Reading an antibody interface on Mycobacterium marinum trigger factor

The binder covers a patch of strands and adjoining loops on the FKBP-type PPIase domain of Mycobacterium marinum trigger factor. Alanine, leucine, valine and isoleucine make up much of this surface, interspersed with polar and charged residues.

Target sequence: GDFISIDLSAAVDGEDVPNAAAEGLSHEVGSGRLIAGLDDAVVGLSVDESRVFTAKLAAGDHAGRDAEVTVTVKSVKERELP

Starting antibody Fv: VH: QVQLQESGAGLVKPSETLSLTCGVAGGSPSTHLWSWIRQPPGKGLEWIGEIFNEFYSNYNPSLKSRVTISVDTSKSQFSLKLSSVTAADTAVYYCARFNFLFSHGEYRDYWGQGTLVTVSS VL: DIQMTQSPSILSASVGDRVTITCRASQSIGYHLAWYQQKPGKAPTLVIYDEIPDLSGVPSRFSGTESGTEFTLTISSLQPDDFATYYCQQVTRDMRTFGQGTKLEIK

Structure prediction before any mutation:
């Protein structure tokens, strides 16, 4: 699929998780990797729209815990193969 | 350009924890997938594992019980800890960003220079 | 787990020879395989990725092919600079397992 640029932020029990945040992350829609639920969460989002979904943290002080993840679509790009 | 540099103690005693840090220049650890690889002297490459942010990590099953990879975005670093080491863990350790995954338009790896860690009494 | 098995472990050859090195995956990985060259004391360098031709800085004498779960790296006419150790690596979304390596030595 298409590549999108997204911002992510995450919280556990209302407290931000700085090491889980990202700005300008390039993500291939439909890849099914990294964050469980991300591909579903971005379906139907337009630029500058956000959605909250739940994902389990794999590392850090909150490993094994569910986080509330906010994803915001910042741009949509068509991927060109070399 | 992305540049990677391994750092940490080059000598570790048996049963202790091997600890290495990879400093990242020209990219944020939180926005890419970053890996550790090792190579015992005279032997082949062994993938240890990888991390993306605090959402995703994946480890070689043969090492999974002893290995932790973590990220510190405030320092632009990611790290490796390998517990309960033996002489078999003596190796050159590399940090790397492998081609593709989150940057499908890039067909170039970035590797550190490697650092030898010796496990000895 | 996907295991990658390379053969041969050691290959002796002369400048100008055509050589092949094989790598077998324990289950299907499609075409998602990379080949690396490593010289002593240096980090590995990528020579083939996902059968993409003409990687920057890689001589055209290097080519990769696949059939099922078997992957082949071919060097069509060996040059002195090609004597090194070669590793395959599966590059699917799940794991990045390396093969055991093939040392290509001067005969």
């Amino acid at each position: 699929g298409d590549f999108i640029s997204i911002d992510l932020s995450a919280a556990v029990d209302g407290e931000d998780v700085p090491n889980a945040a990202a700005e300008g992350l390039s993500h291939e829609v439909g890849s099914g990797r990294l964050i469980a639920g991300l591909d579903d969460a971005v379906v139907g989002l337009s630029v500058d729209e956000s959605r909250v979904f739940t994902a389990k943290l794999a590392a850090g002080d909150h490993a094994g815990r569910d986080a509330e993840v906010t994803v915001t679509v910042k741009s949509v790009k068509e991927r060109e193969l070399p | 350009q992305v540049q990677l540099q391994e750092s940490g103690a080059g000598l570790v005693k048996p049963s202790e924890t091997l600890s290495l840090t990879c400093g990242v220049a020209g990219g944020s650890p939180s926005t890419h997938l970053w890996s550790w690889i090792r190579q015992p002297p005279g032997k082949g490459l062994e993938w240890i594992g990888e991390i993306f942010n605090e959402f995703y990590s994946n480890y070689n099953p043969s090492l999974k019980s002893r290995v932790t990879i973590s990220v510190d975005t405030s320092k632009s670093q990611f790290s490796l800890k390998l517990s309960s080491v033996t002489a078999a863990d003596t190796a050159v350790y590399y940090c790397a960003r492998f081609n593709f995954l989150f940057s499908h338009g890039e067909y170039r790896d970035y590797w550190g220079q490697g650092t030898l860690v010796t496990v000895s009494s | 787990d996907i295991q990658m098995t390379q053969s041969p472990s050691i290959l002796s050859a002369s400048v100008g020879d055509r050589v092949t090195i094989t790598c077998r995956a324990s289950q299907s990985i499609g075409y998602h395989l990379a080949w690396y060259q490593q010289k002593p004391g240096k980090a590995p360098t990528l020579v083939i990725y996902d059968e993409i031709p003409d990687l920057s800085g890689v001589p055209s004498r290097f080519s990769g092919t696949e059939s099922g779960t078997e992957f082949t790296l071919t060097i069509s006419s060996l040059q002195p600079d090609d004597f090194a150790t070669y590793y395959c690596q599966q590059v699917t979304r799940d794991m990045r397992t390396f093969g055991q390596g093939t040392k290509l030595e001067i005969k």

Binder residues carry H: for the heavy chain or L: for the light chain, and residues without a prefix belong to the target. Numbering runs sequentially along each chain and follows no antibody scheme. All structures and outcomes here are computed predictions, plausible but untested by experiment. Each mutant is built on and compared with the template, the best design so far, which at first is the starting Fv.

L:D94, in CDR-L3, has no steady contact with the target. Is complex formation favoured or disfavoured by L:D94E? It is predicted to be disfavoured, and the template stays. The mutant cannot be placed reliably on the target, so the contacts do not explain why a longer side chain of the same charge matters.

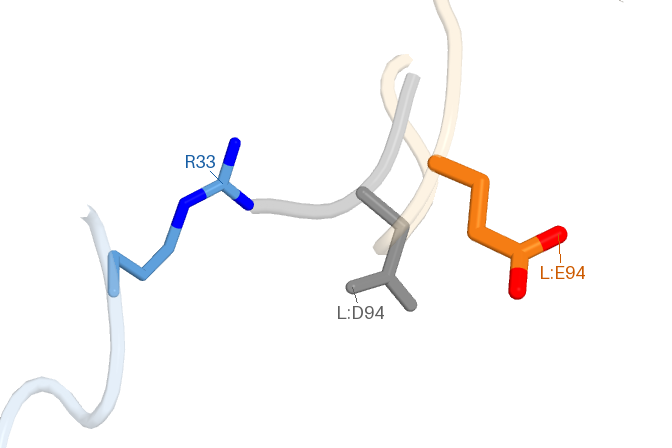
L:D94E is overlaid on the template's pose near target R33, with the old side chain gray, the new one orange and target residues blue. Only one of the repeated predictions is pictured each time, with dashes for its possible hydrogen bonds; the text goes by what most predictions agree on, which may be fewer bonds.

H:F55, in CDR-H2, nestles among A10, A20, I35, A55, L57 and V69, while H:L101, in CDR-H3, rests against R33. Does binding rise after H:F55G/H:L101K? No, predicted binding falls steeply, and no dependable pose emerges. Glycine probably leaves a hydrophobic pocket empty, and lysine may repel R33, but the two effects cannot be separated.

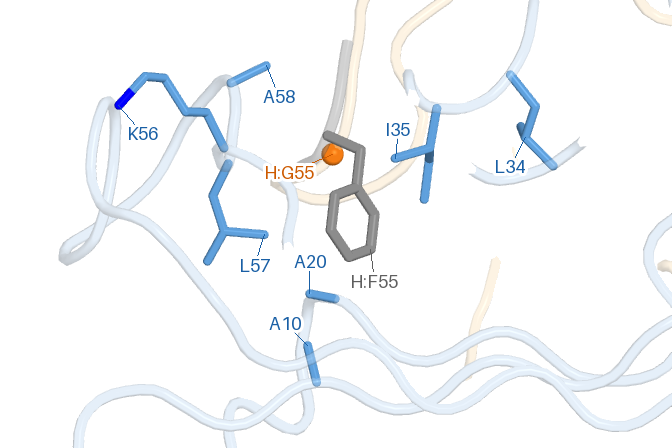
H:F55G is shown with target A10, A20, I35 and L57.

H:E54, in CDR-H2, hydrogen-bonds to N19, lies against N19, A59 and G60, and pairs its backbone with those of A58 and A59. Is H:E54Q deleterious to binding? No, it is predicted to be advantageous, and this mutant becomes the template. Glutamine keeps the backbone pairing and bonds to the backbone of P18 instead of to N19, while H:F55 trades contact with A55 for L8. The amide can donate a hydrogen bond to a backbone carbonyl, as a carboxylate cannot, which may suit a side chain of this length.

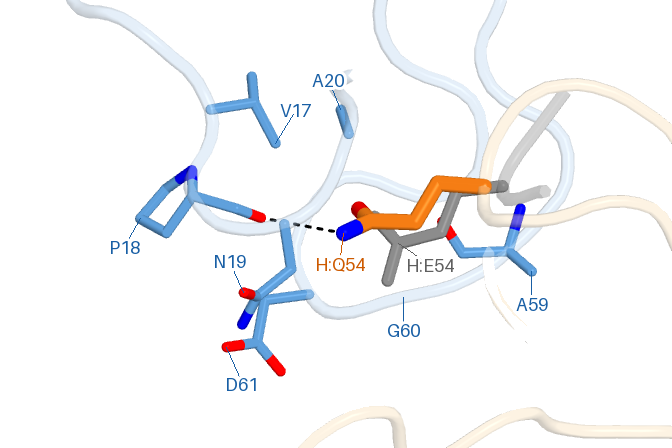
H:E54Q is shown with target P18, N19, A59 and G60.

H:N53, in CDR-H2, bonds to the backbone of N19 and touches A20, and H:F55 occupies its pocket. Does the H:N53Y/H:F55A mutant lose or gain affinity? It loses a great deal of predicted affinity, and its placement is uncertain. Alanine is probably too small for the pocket, and tyrosine may crowd the target loop.

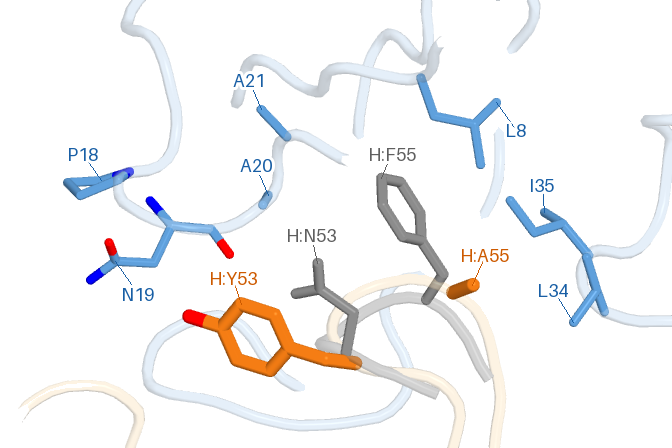
H:N53Y/H:F55A is overlaid on the template's pose near target L8, N19, A20 and I35.

H:Q54 reaches P18 and lies against A59 and G60, while L:R93, in CDR-L3, leans on G32 and R33. Would swapping the template for H:Q54S/L:R93S improve the binder? No, the prediction is a setback. H:S54 bonds to the backbones of N19, A58 and A59, but its neighbour H:N53 lets go of N19 and A20, and L:S93 only grazes R33. Either loss could be responsible.

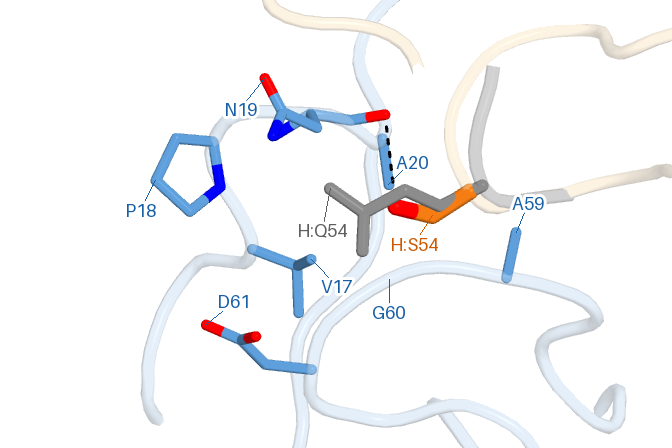
H:Q54S is shown with target P18, N19, A20 and A59.

Next to H:F55 in its pocket, H:Y56 rests on L34. Is complex formation favoured or disfavoured by H:F55G/H:Y56T? It is strongly disfavoured in the prediction. No trustworthy pose is found, though removing adjacent aromatic rings plausibly strips away much of the hydrophobic packing.

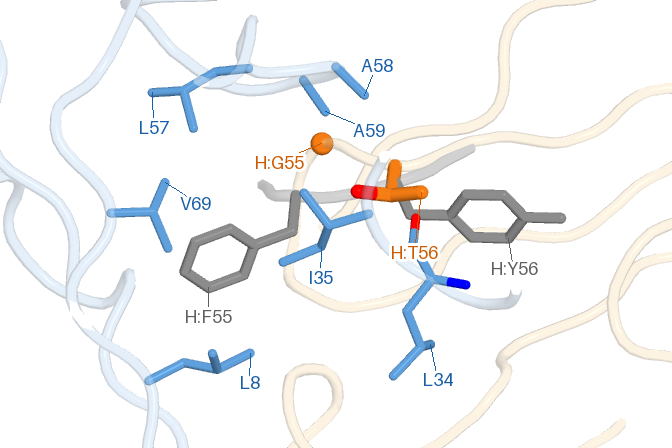
H:F55G/H:Y56T is overlaid on the template's pose near target L34, I35, L57 and V69.

H:F52, also in CDR-H2, covers L8, L25 and L34, and H:Q54 bonds to the P18 backbone. Does binding rise after H:F52N/H:Q54S? No, computed binding drops sharply, and the mutant's position on the target is unclear. A small polar asparagine seems a poor partner for these leucines, although the serine may share the blame.

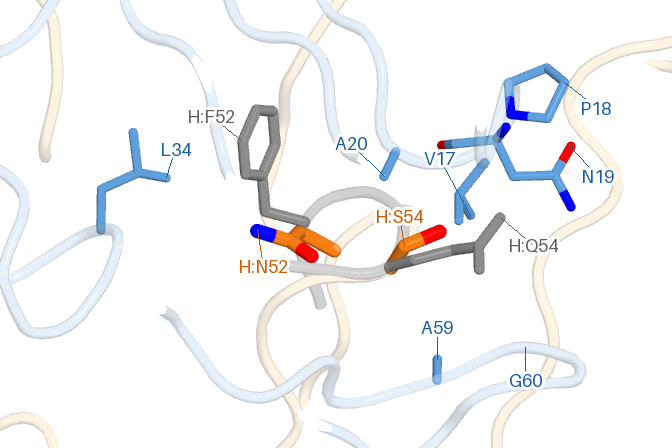
H:F52N/H:Q54S is shown with target P18, N19, L34 and A59.

H:H104, in CDR-H3, makes no lasting contact, and L:T92, in CDR-L3, only brushes R33. Is H:H104D/L:T92D deleterious to binding? No, it is modelled as advantageous, and both mutations enter the template. L:D92 hydrogen-bonds to R33 through its own backbone, while H:D104 still has no steady partner. A negative charge near the arginine is an appealing explanation, but neither mutation is tested alone.

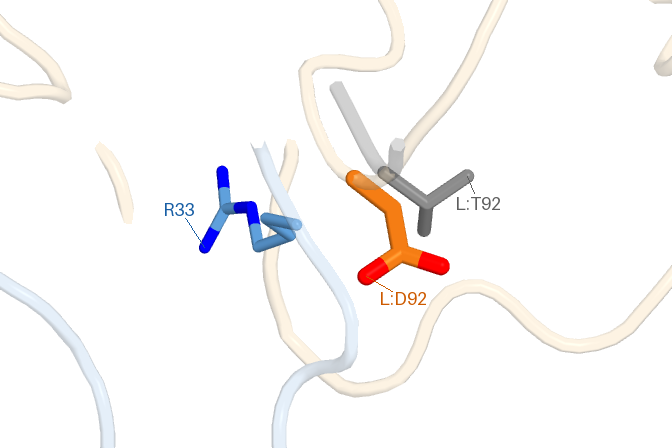
L:T92D is shown with target R33.

H:L101 now pairs backbones with S26 and touches L34, while L:D50, in CDR-L2, forms a salt bridge and a hydrogen bond with R79. Can you tell whether H:L101E/L:D50K loses or gains affinity? It is expected to lose affinity. H:E101 merely skims F3, and L:K50 has no steady contact. Reversing the charge opposite R79 and putting an acid beside hydrophobic L34 could both contribute.

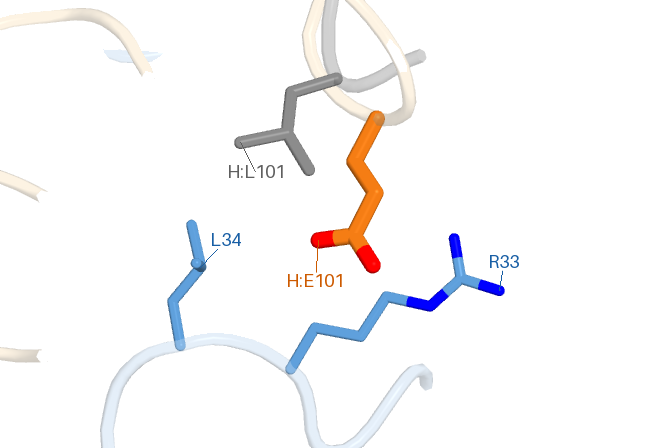
H:L101E is shown near target R33 and L34, with the template overlaid on the mutant's pose.

H:N53 hydrogen-bonds to the backbones of N19 and A21. Would exchanging the template for H:N53V be an improvement? No, it is a predicted setback. Valine makes only glancing contact with N19, A21 and A59, and H:Q54 loses its bond to P18. Since valine is similar in size to asparagine, the missing amide is the likely cause.

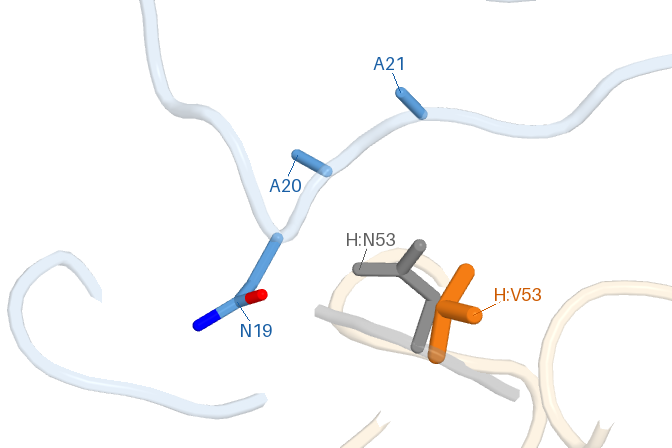
H:N53V is shown with target N19, A20 and A21.

L:V91 and L:D92 both hydrogen-bond to R33 through their backbones. Is complex formation favoured or disfavoured by L:V91R/L:D92Q? It is computed to be disfavoured. L:R91 keeps its bond, but L:Q92 loses steady contact. Adding a positive charge and removing a negative one probably makes CDR-L3 less welcoming to R33.

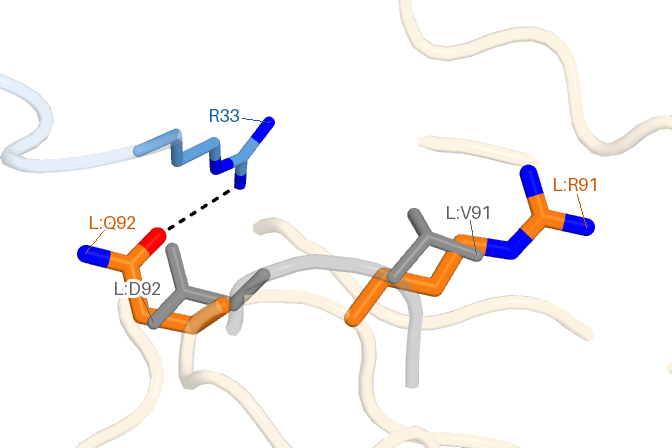
L:V91R/L:D92Q is shown with target R33.

H:L101 meets S26 backbone to backbone and lies against L34. Does binding rise after H:L101G? No, it is predicted to fall. Glycine pairs with the backbone of E28 instead, while H:F102 picks up L34 and H:S103 meets F3. CDR-H3 appears to rearrange, and the new contacts may not repay the lost side chain and added flexibility.

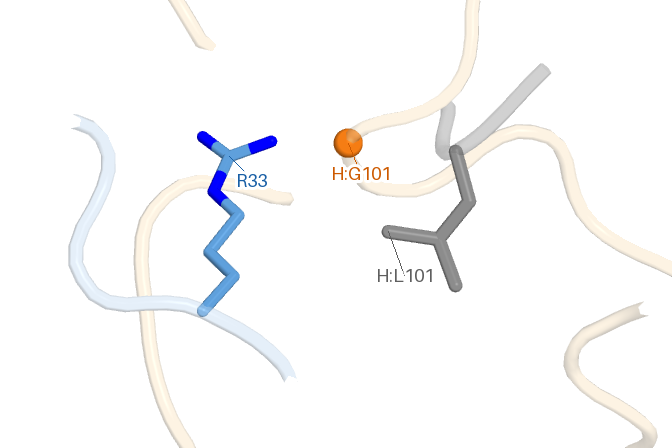
H:L101G is shown near target R33, with the template overlaid on the mutant's pose.

H:F52 sits on A22 and L25, and the neighbours of H:F55 include L8, I35 and V69. Is H:F52S/H:F55E deleterious to binding? Yes, severely so in the prediction, which offers no reliable arrangement of the complex. Serine gives little surface for packing, and burying glutamate among nonpolar residues would cost it its surrounding water.

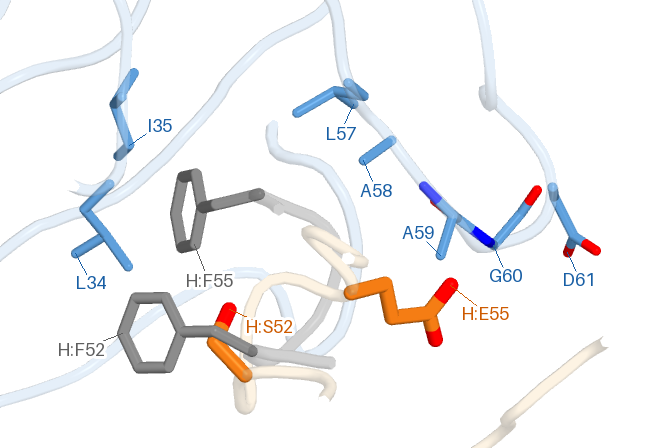
H:F52S/H:F55E is overlaid on the template's pose near target L34, I35 and L57.

H:Q54 still bonds to the backbones of P18, A58 and A59, while H:S57, further along CDR-H2, grazes A58. Does H:Q54D/H:S57A lose or gain affinity? It gains predicted affinity and becomes the template. H:D54 gives up P18 but adds a backbone pairing with N19 and fits against N19, A20 and A59. The backbones of framework residues H:V71 and H:T73 also bond to N19, though H:N53 no longer does. The shorter aspartate may let this target loop settle closer. H:A57 still only grazes A58, but a contribution from it cannot be excluded.

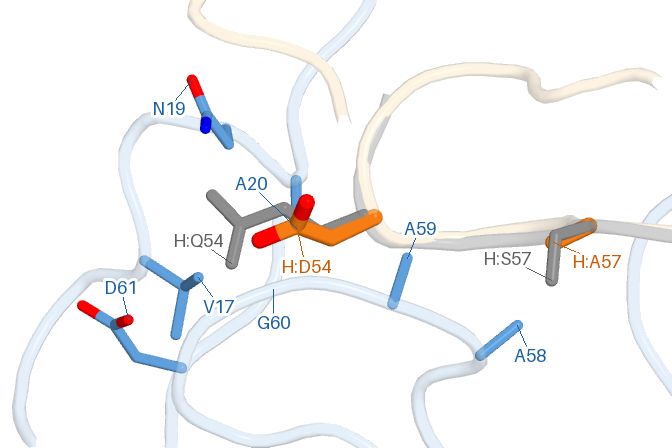
H:Q54D/H:S57A is shown with target N19, A20, A58 and A59.

H:F55 is surrounded by L8, A10, A20, A21, I35, L57 and V69, whereas H:D104 hardly reaches S26. Is complex formation favoured or disfavoured by H:F55V/H:D104G? It is predicted to be heavily disfavoured, with no convincing pose. Valine is hydrophobic but probably too short to fill the pocket, and glycine may also loosen CDR-H3.

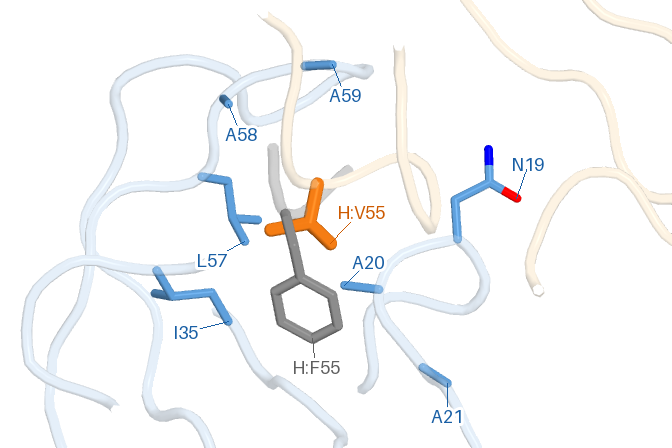
H:F55V is overlaid on the template's pose near target A20, A21, I35 and L57.

H:F52 lies across L25 and L34, beside the pocket holding H:F55. Does binding rise after H:F52Y/H:F55M? No, modelled binding falls a long way. Tyrosine touches A22 and L25 but leaves L34. Methionine keeps A20, I35, L57 and V69 but misses L8, A10 and A21, and the template's salt bridge from L:D92 to R33 disappears. Even these conservative mutations are costly together, which suggests that shape matters as well as hydrophobicity.

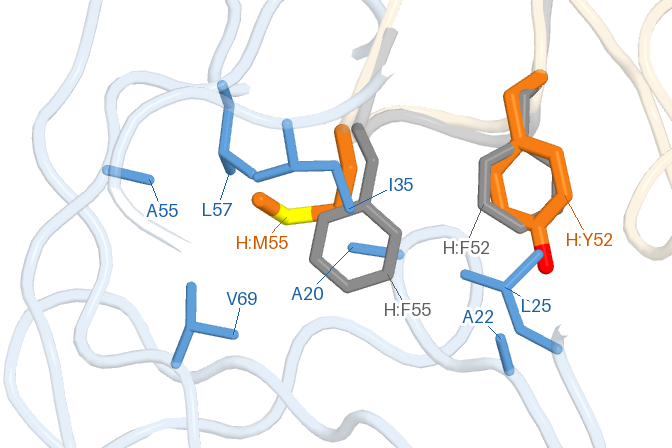
H:F52Y/H:F55M is shown with target A22, L25, I35, L57 and V69.

H:D54 pairs backbones with N19, A58 and A59, and H:L101 now only brushes S26 and R33. Is H:D54L/H:L101H deleterious to binding? Yes, it is predicted to be highly deleterious. H:L54 keeps its bonds to A58 and A59, but N19 loses its bonds to the backbone at this position, H:V71 and H:T73. H:H101 scarcely meets S26. The bulkier, nonpolar leucine may displace N19, although the histidine could also matter.

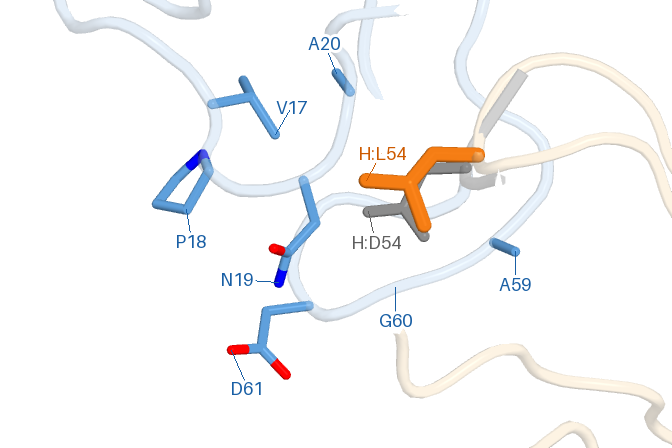
H:D54L is shown with target N19, A20, A59 and G60.

H:D54 also fits against N19, A20 and A59, while H:F100, in CDR-H3, has no regular target partner. Would replacing the template with H:D54S/H:F100L improve the binder? No, it is a large computed setback. The pose shifts, and H:L100 meets L25 and the S26 backbone. Serine retains the backbone bonds but loses the packing, and H:V71 and H:T73 lose their backbone bonds to N19. Serine may be too small, or H:F100 may help shape its loop from within.

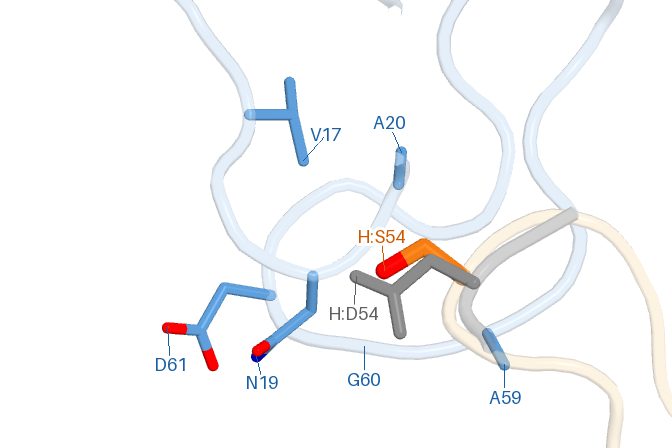
H:D54S is shown with target N19, A20, A59 and G60.

The best design overall is therefore the H:Q54D/H:S57A mutant, which differs from the start by H:E54D/H:S57A/H:H104D/L:T92D. It is predicted to bind far better than the starting Fv, and its interface is modelled with confidence.

Final sequence: VH: QVQLQESGAGLVKPSETLSLTCGVAGGSPSTHLWSWIRQPPGKGLEWIGEIFNDFYANYNPSLKSRVTISVDTSKSQFSLKLSSVTAADTAVYYCARFNFLFSDGEYRDYWGQGTLVTVSS VL: DIQMTQSPSILSASVGDRVTITCRASQSIGYHLAWYQQKPGKAPTLVIYDEIPDLSGVPSRFSGTESGTEFTLTISSLQPDDFATYYCQQVDRDMRTFGQGTKLEIK

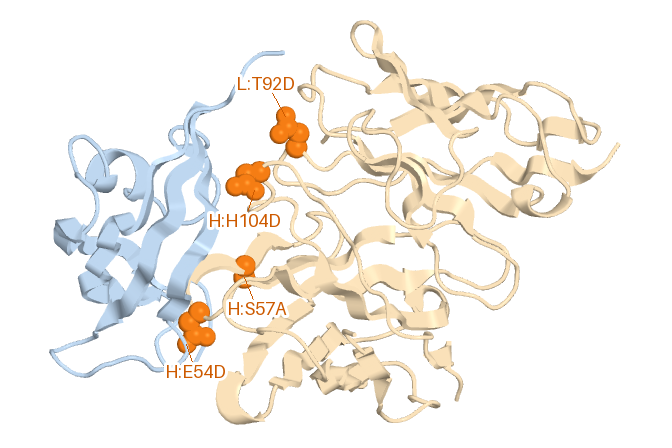
The whole final complex is shown with the target pale blue, the binder pale orange and the side chains that differ from the start as orange spheres.

The predictions favour a binder anchored by CDR-H2, with phenylalanine at H:55 in the pocket lined by L8, A10, A20, A21, I35, L57 and V69. Every mutant replacing it fares far worse, although each also carries another mutation. Beside it, phenylalanine at H:52 and tyrosine at H:56 cover the L25 and L34 patch. Asparagine at H:53 bonds to the target backbone. Aspartate at H:54, accompanied by alanine at H:57, links the N19 loop with A58 and A59, while the framework also holds N19.

Around this core, the predictions favour leucine at H:101 and acidic light-chain residues near the target's arginines, L:D92 by R33 and L:D50 by R79, though the evidence for those acids comes from paired mutations. They argue against shrinking the CDR-H2 aromatics or making them polar, putting nonpolar side chains at H:53 or H:54, placing glycine at H:101, and bringing positive charge toward R33 or R79.